# A minibinder against an actinomycete NUDIX protein

The target was a NUDIX domain-containing protein from Actinomycetes.

Target sequence: MVRDLVAAVEPHDPQEAAHQAWMLEWIGSGAQLFRLEKPSTPPQHLAVYAILIDEPTRSIMIVDHLLAQAWLFPGGHVDDLEDPRVTALREVAEELQITPGFHPEFGDAPFFVTVTQTRGADSHTDVTLWFVFQADRQAFITPDLREFRDVRWVPIDERAWV

Starting binder: MNINDFFLKRQLYVMYLVLKALGYKDDYIFGAFVDVILNYYDENDPEDVKKAIEIAKKYFEEIKEEVEKR

Here is the predicted structure of the unmutated complex.
């Protein structure tokens, strides 16, 4: 149940706590949680981010989202009646053509939650659950670029920019 | 550059939290911040690199302070 996933998050700051409280009230109101029609029907709907980490190479993945015009974590919108955990796995498998596992340090529970108003003419509210995965960057193959222009593995290393 | 400060900062904040939980040192996480921000700039232009580092430093310091207050 989406309520239980959201409720299980231990907020990391007051803003996340406020977003979590808003999400629980929104879910409890009987609102339609799932996007039925692109881009903004209903005006608030569930989304996910998938944070992919390859620890052997100390790398984290980001993508250049076509619509957001920003480098972000991969993700997508939750299909009607879909479990957000299933959404996160499906989006990674379909868009990035890899089969990740939930990161053992974080499990299959959402690590973080946000309520974010998107920008632009078709603006809507993304009600987002953030999941952490482990992935093998060497198993990575050509992504499906329908949603984004590029995919990059960012090194987690000390940089001396001089 | 036309970067959405609140959206980017929140992404970097979550990145920081996840990487700290995995035991990465601050200097390593800062390097990741620079690399994320540098994707919005020309990595071959020294002025762009300097600007990306300045932005990364601003976000890193703000995020670290926010985490330490909690």
């Amino acid at each position: 149940m989406v309520r239980d996933l959201v409720a299980a998050v231990e907020p990391h700051d007051p803003q996340e706590a406020a977003h979590q409280a808003w999400m629980l009230e929104w879910i409890g109101s009987g609102a339609q949680l799932f996007r039925l029609e692109k881009p903004s029907t209903p005006p608030q709907h569930l989304a996910v981010y998938a944070i992919l980490i390859d620890e052997p190479t100390r790398s984290i993945m980001i993508v250049d989202h076509l619509l957001a015009q920003a480098w972000l974590f991969p993700g997508g919108h939750v299909d009607d009646l879909e479990d957000p955990r299933v959404t996160a796995l499906r989006e990674v498998a379909e868009e990035l053509q890899i089969t990740p596992g939930f990161h053992p340090e974080f499990g299959d529970a959402p690590f973080f939650v946000t309520v974010t108003q998107t920008r632009g003419a078709d603006s809507h509210t993304d009600v987002t659950l953030w999941f952490v995965f482990q992935a093998d960057r060497q198993a990575f193959i050509t992504p499906d670029l329908r949603e984004f222009r590029d995919v990059r593995w960012v090194p987690i290393d000390e940089r001396a920019w001089v | 550059m036309n970067i959405n400060d609140f959206f980017l900062k929140r992404q970097l904040y979550v990145m920081y939290l996840v990487l700290k939980a995995l035991g990465y040192k601050d200097d390593y996480i800062f390097g990741a911040f620079v690399d994320v921000i540098l994707n919005y700039y020309d990595e071959n232009d020294p002025e762009d690199v300097k600007k990306a580092i300045e932005i990364a430093k601003k976000y890193f310091e703000e995020i670290k302070e926010e985490v330490e207050k909690r």

Every structure and binding effect described here was computed rather than measured.

## The amino terminus and first helix

The candidate with methionine 1 changed to arginine was predicted to bind more tightly than the starting binder. Neither side chain held a steady contact with the target, although the binder's Arg10 gained a hydrogen bond to the target's Gln15. The contacts did not clearly explain the gain. This candidate became the parent, the design on which further changes were made.

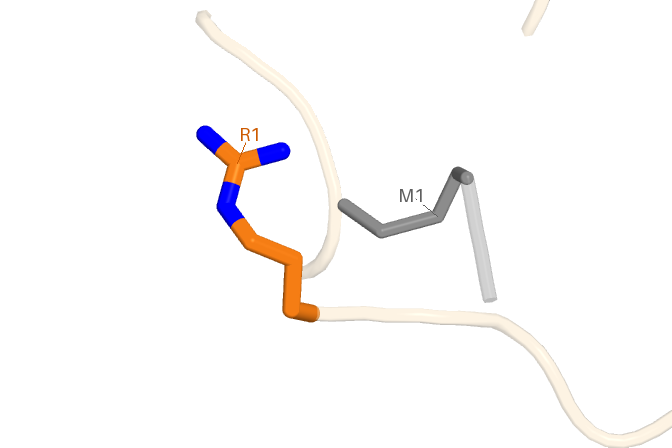
Methionine 1 (gray, overlaid on the new pose) to arginine (orange), with no target residue, otherwise blue, near enough to draw. These views use one predicted model apiece and draw its polar contacts as dashes; the discussion ignores those that don't recur across predictions.

With glutamine 11 changed to histidine, binding was expected to increase over the parent. Both residues hydrogen-bonded to the target's Tyr49 and Phe73 backbone and lay against its Leu72, Phe73 and Trp130. Histidine also packed against Tyr49, suggesting that a flat, polar ring suited this aromatic site. Nearby, the binder's Arg10 shifted from the target's Asp13, Gln15 and Phe112 toward Thr114, Thr116 and Trp130. His11 was carried forward.

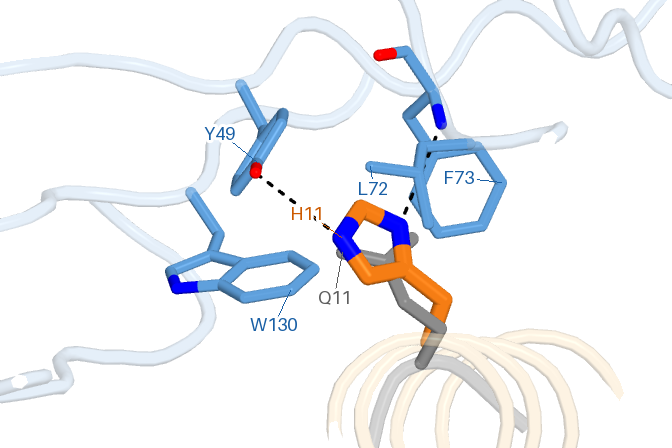
Glutamine 11 to histidine, with target Tyr49, Leu72, Phe73 and Trp130.

## The hydrophobic faces of the first two helices

Changing leucine 19 to methionine, alanine 32 to methionine and aspartate 35 to asparagine gave predicted parity with the parent. Both methionines reached the target's Ile60, and Asn35 hydrogen-bonded to the target's Trp161 and Pro155 backbone. Losses elsewhere may have offset these additions: the binder's Met15 left Ile60, and hydrogen bonds to the target's Tyr49 and Asp157 disappeared. The parent was retained.

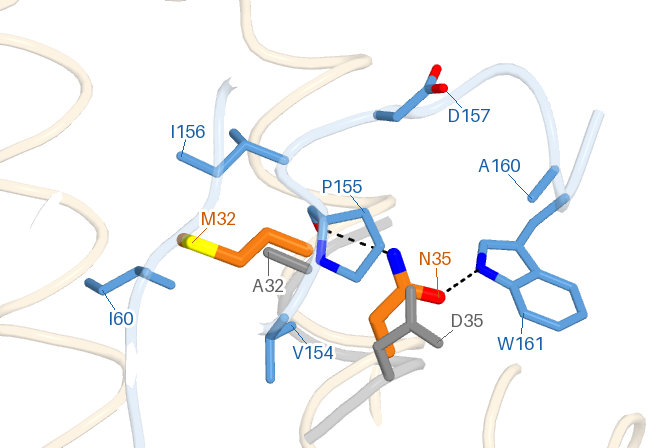
Aspartate 35 to asparagine and alanine 32 to methionine, with target Ile60, Val154, Pro155, Ile156 and Trp161.

Alanine 32 to tryptophan, in the second helix, brought predicted binding down. Alanine had only grazed the target's Val154, Pro155 and Ile156, whereas tryptophan pressed against Ile60, Val154 and Ile156 and hydrogen-bonded to the Val154 backbone. The binder's Arg10 meanwhile returned to its earlier partners. The bulky ring may have altered how the helices sat, and it was not kept.

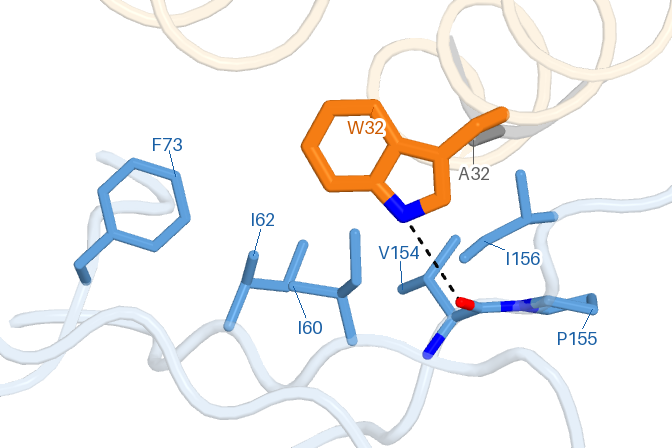
Alanine 32 to tryptophan, with target Ile60, Ile62, Phe73, Val154, Pro155 and Ile156.

When valine 14 to phenylalanine was set against the parent, the predicted advantage lay with the parent. In the first helix, valine rested on the target's Phe111, Phe112 and Trp130, and phenylalanine additionally reached Ile51, Phe73 and Val132. However, the binder's His11 lost its bond to target Tyr49, and its neighbors Tyr13 and Leu17 lost some packing, which suggested crowding. Val14 stayed.

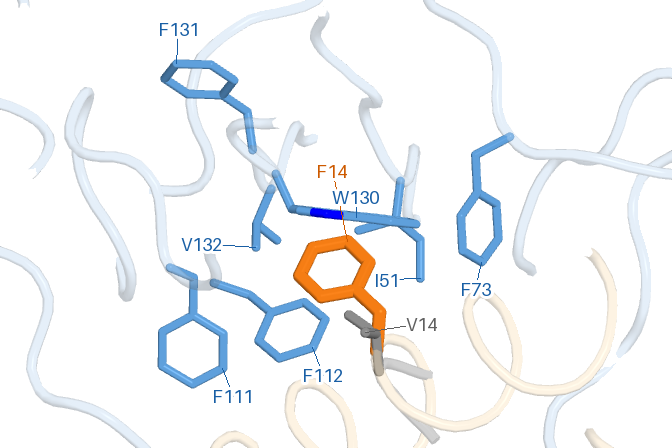
Valine 14 to phenylalanine, with target Ile51, Phe73, Phe111, Phe112, Trp130 and Val132.

## The chain ends and interface margins

The sequence with asparagine 2 changed to aspartate bound with unchanged tightness in the prediction. Asparagine, in the opening loop, had merely brushed the target's Gln69, and aspartate found no lasting partner, so little seemed to depend on this side chain. The parent stood.

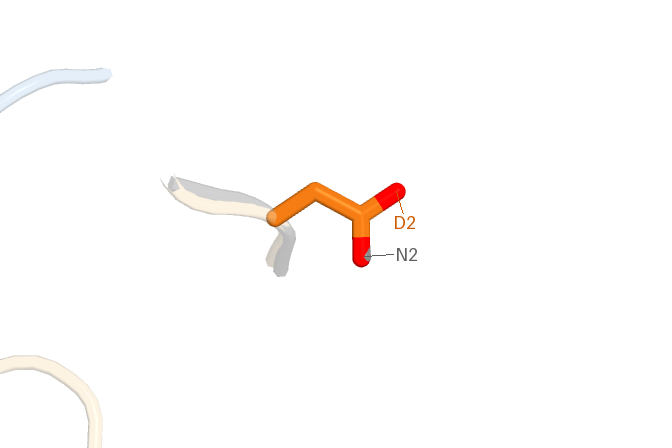
Asparagine 2 to aspartate, with no target residue near enough to draw.

With phenylalanine 7 changed to leucine, aspartate 35 to valine and arginine 70 to asparagine, binding was expected to increase. In the first helix, Leu7 settled against the target's Leu72, which phenylalanine had only skimmed. Val35 kept aspartate's contacts with the target's Pro155 and Trp161 and added Val154 and Ala160, a nonpolar patch plausibly better matched by an uncharged residue. The binder's last residue traded a hydrogen bond to the target's His12 backbone for contact with Asp13. All three changes entered the parent, with their separate shares unresolved by this candidate.

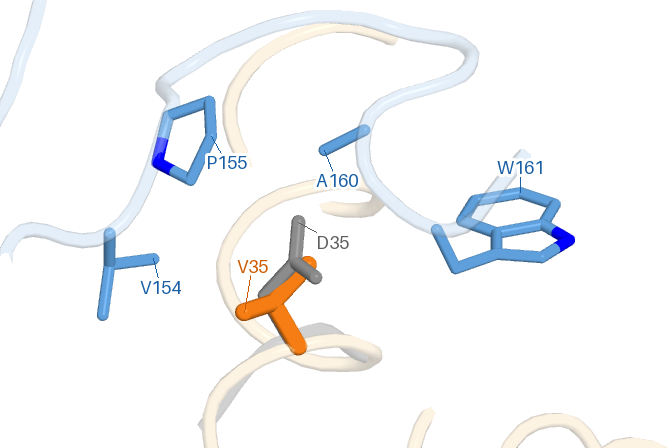
Aspartate 35 to valine, with target Val154, Pro155, Ala160 and Trp161.

Returning asparagine 70 to arginine gave computed binding on a par with the new parent. Contact with the target's Asp13 vanished and nothing steady replaced it. The preceding gain therefore probably came from Leu7, Val35 or both. Asn70 remained in the parent.

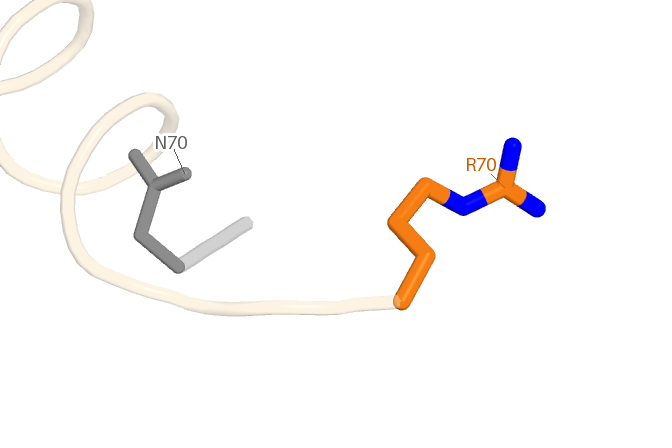
Asparagine 70 to arginine, with the old binder overlaid on the new pose and no target residue near enough to draw.

Glutamate 66 to histidine, in the third helix, left predicted binding flat. Glutamate had scarcely met the target's similarly charged Asp13, while histidine lay against it and formed a hydrogen bond. The binder's Asn70 also reached target Pro14. These peripheral contacts apparently added little, and the change was dropped.

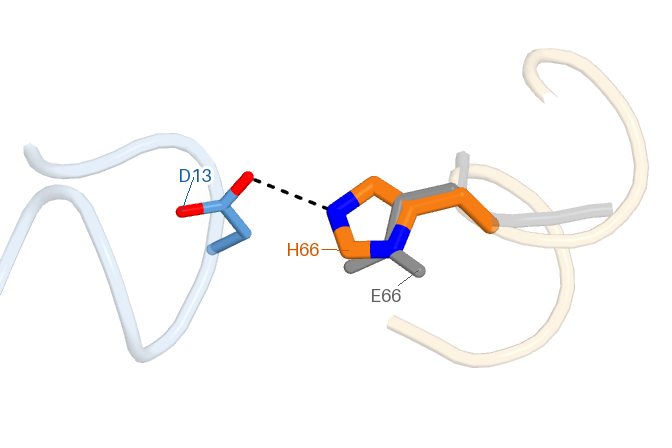
Glutamate 66 to histidine, with target Asp13.

## The ends of the first two helices and the loop between them

Asparagine 39 to serine tied with the parent in predicted binding. Late in the second helix, serine preserved the packing against the target's Trp71 and the hydrogen bond to its Arg152, and added a backbone hydrogen bond to Trp71. Either small polar residue seemed adequate, and Asn39 was retained.

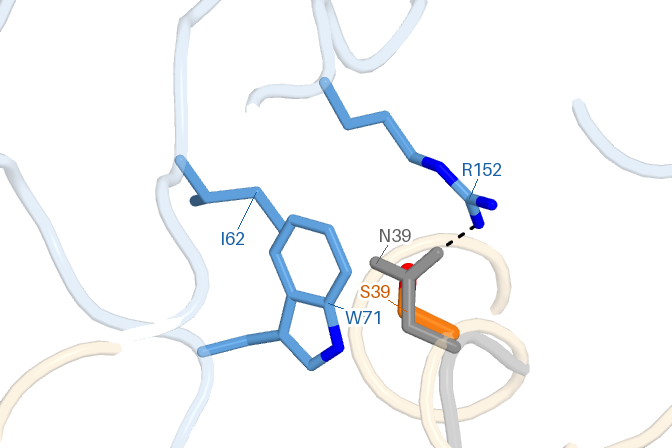
Asparagine 39 to serine, with target Ile62, Trp71 and Arg152.

The candidate carrying aspartate 27 to leucine was modelled to bind as tightly as the parent. Early in the second helix, aspartate had sat near the target's Glu158, another negative charge, and leucine packed against that residue instead. Removing the repulsion brought no evident benefit, perhaps because water already screened it. The parent was unchanged.

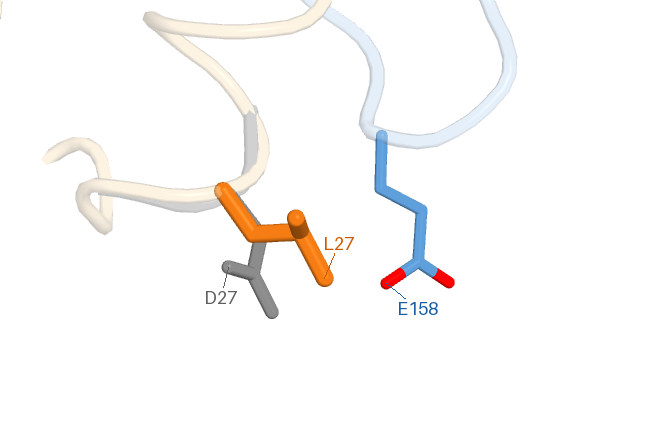
Aspartate 27 to leucine, with target Glu158.

With phenylalanine 6 changed to tyrosine, binding was expected to stay level. Phenylalanine, early in the first helix, had rested on the target's Thr116, and the more polar tyrosine made only glancing contact. That packing appeared to matter little, and the parent kept Phe6.

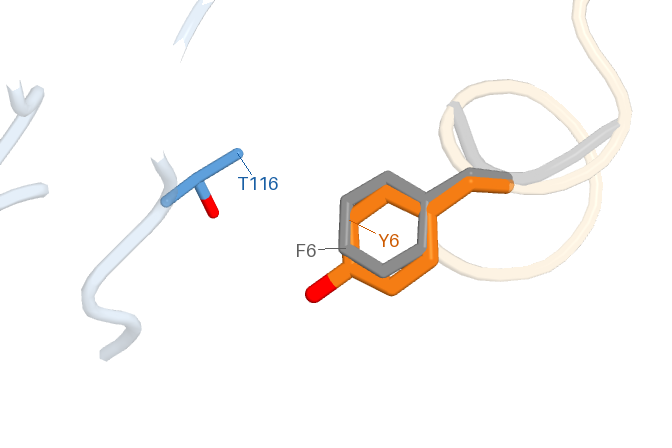
Phenylalanine 6 to tyrosine, with target Thr116.

Combining phenylalanine 6 to tyrosine, tyrosine 24 to serine and aspartate 27 to leucine produced a large predicted loss. In the binder's connecting loop, Tyr24 had hydrogen-bonded to the target's Glu55 and lain against Arg58 and Ile156, whereas serine offered only a hydrogen bond to Arg58. Tyr6 moved to the target's Gln15 and His19, Leu27 had no stable partner, and the binder's His11 lost its bond to target Tyr49. Because the other two changes had been neutral singly, removal of the Tyr24 ring was the likeliest cause, though a combined effect remained possible. The candidate was set aside.

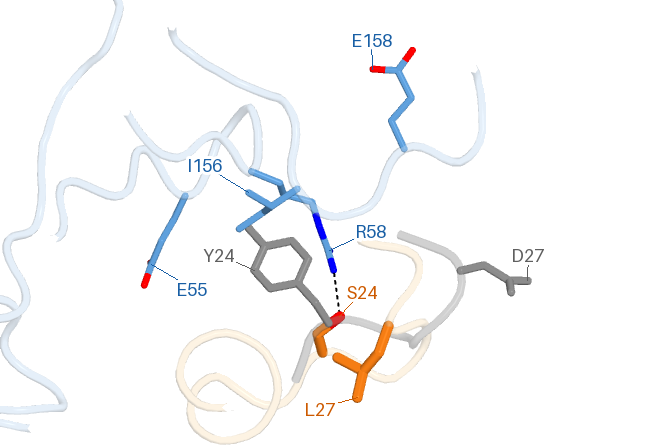
Tyrosine 24 to serine and aspartate 27 to leucine, with target Glu55, Arg58, Ile156 and Glu158.

Tyrosine 28 to proline left computed binding flat. Proline gave up contact with the target's Glu158 but still met Ile156 and Asp157, and the backbone-to-backbone hydrogen bond with Asp157 survived. Proline is often tolerated at the start of a helix, and the backbone may have mattered more here than the aromatic ring. Tyr28 stayed.

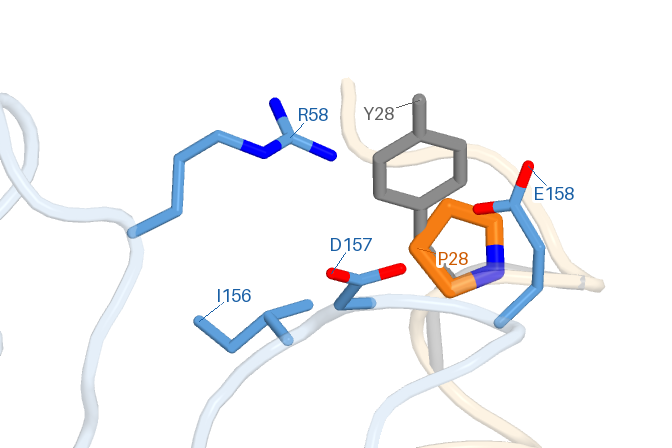
Tyrosine 28 to proline, with target Arg58, Ile156, Asp157 and Glu158.

## Across the binding face

Against a candidate reverting arginine 1 to methionine, histidine 11 to glutamine and valine 35 to aspartate, the parent held the predicted advantage. In this parent, Arg1 formed a salt bridge with the target's Asp64 and touched Gln69, despite the nearby positive charge of target Arg149; methionine did neither. Gln11 lost hold of the target's Tyr49, and Asp35 of its Val154 and Ala160. The loss agreed with the earlier gains without singling out a position, and the parent stood.

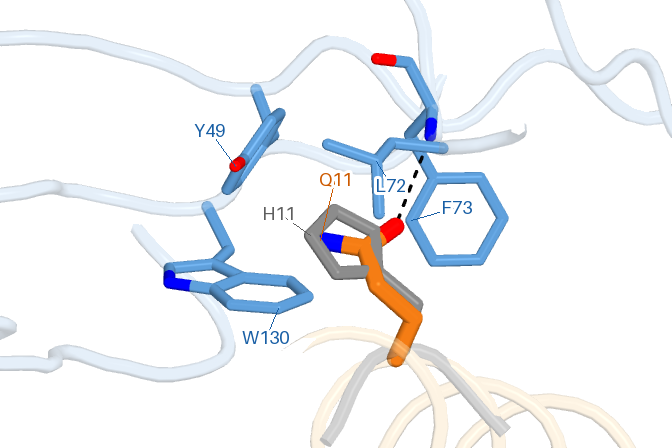
Histidine 11 to glutamine, with target Tyr49, Leu72, Phe73 and Trp130.

The sequence with alanine 21 changed to leucine was predicted to bind with unchanged tightness. Late in the first helix, leucine kept alanine's contact with the target's Phe106 and extended to Phe111. The binder's Phe6 and Val35 slipped from target Thr116 and Trp161 respectively, possibly cancelling any benefit. Ala21 was retained.

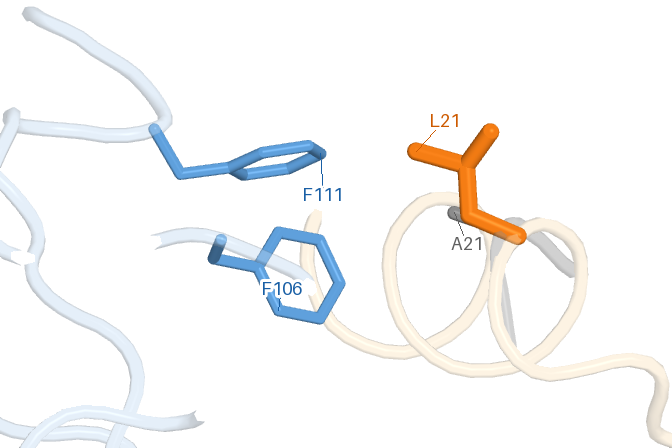
Alanine 21 to leucine, with target Phe106 and Phe111.

With leucine 19 changed to tryptophan, phenylalanine 30 to tyrosine and tyrosine 40 to methionine, binding was expected to fall far below the parent's. Leucine had touched only the target's Ile156, while tryptophan also spread over Ile53, Arg58, Ser59 and Ile60. In the second helix, Tyr30 stayed on the target's Trp161, but Met40 lost the hydrogen bond to the target's Trp71 backbone and most of the packing there. Crowding at position 19 and the loss of Tyr40 were both plausible causes, though neither was isolated. None of these changes was kept.

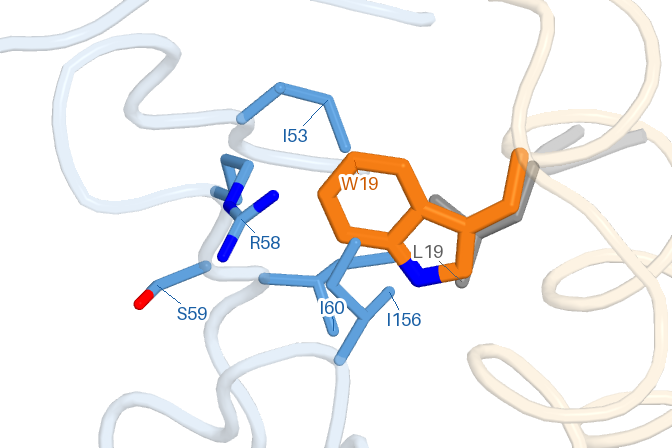
Leucine 19 to tryptophan, with target Ile53, Arg58, Ser59, Ile60 and Ile156.

## The interface as a whole

The best design carried Arg1, Leu7, His11, Val35 and Asn70. It was predicted to bind far better than the starting binder, and its interface was modelled with confidence.

Final binder: RNINDFLLKRHLYVMYLVLKALGYKDDYIFGAFVVVILNYYDENDPEDVKKAIEIAKKYFEEIKEEVEKN

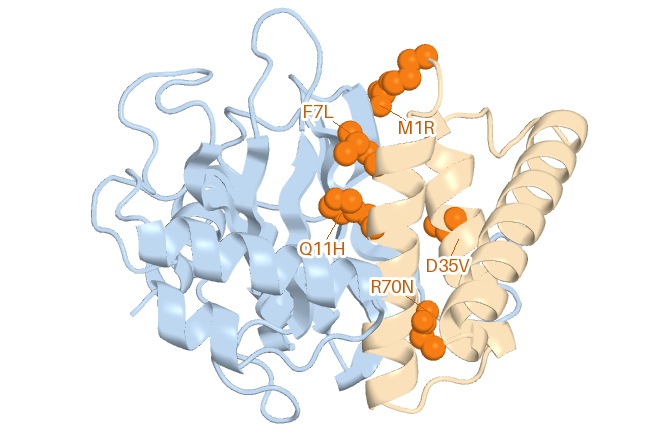
The final complex, with the target pale blue, the binder pale orange and side chains that differ from the start as orange spheres.

The predictions favored two largely hydrophobic helices with well-placed polar groups. On the first, they preferred histidine at 11, against the target's Tyr49 and Phe73, and compact valine at 14, against its Phe111, Phe112 and Trp130. Arginine at binder position 1 helped, as did the set of changes that placed aliphatic residues at 7 and 35. Less directly, the results supported keeping tyrosines at 24 and 40, each pairing ring packing with a hydrogen bond, to the target's Glu55 and Trp71 backbone respectively.

The substitutions tried singly at binder positions 2, 6, 21, 27, 28, 39, 66 and 70 made little predicted difference. The predictions disfavored large aromatic residues at 14 and 32, and possibly at 19, where smaller nonpolar side chains fared better despite touching less of the target.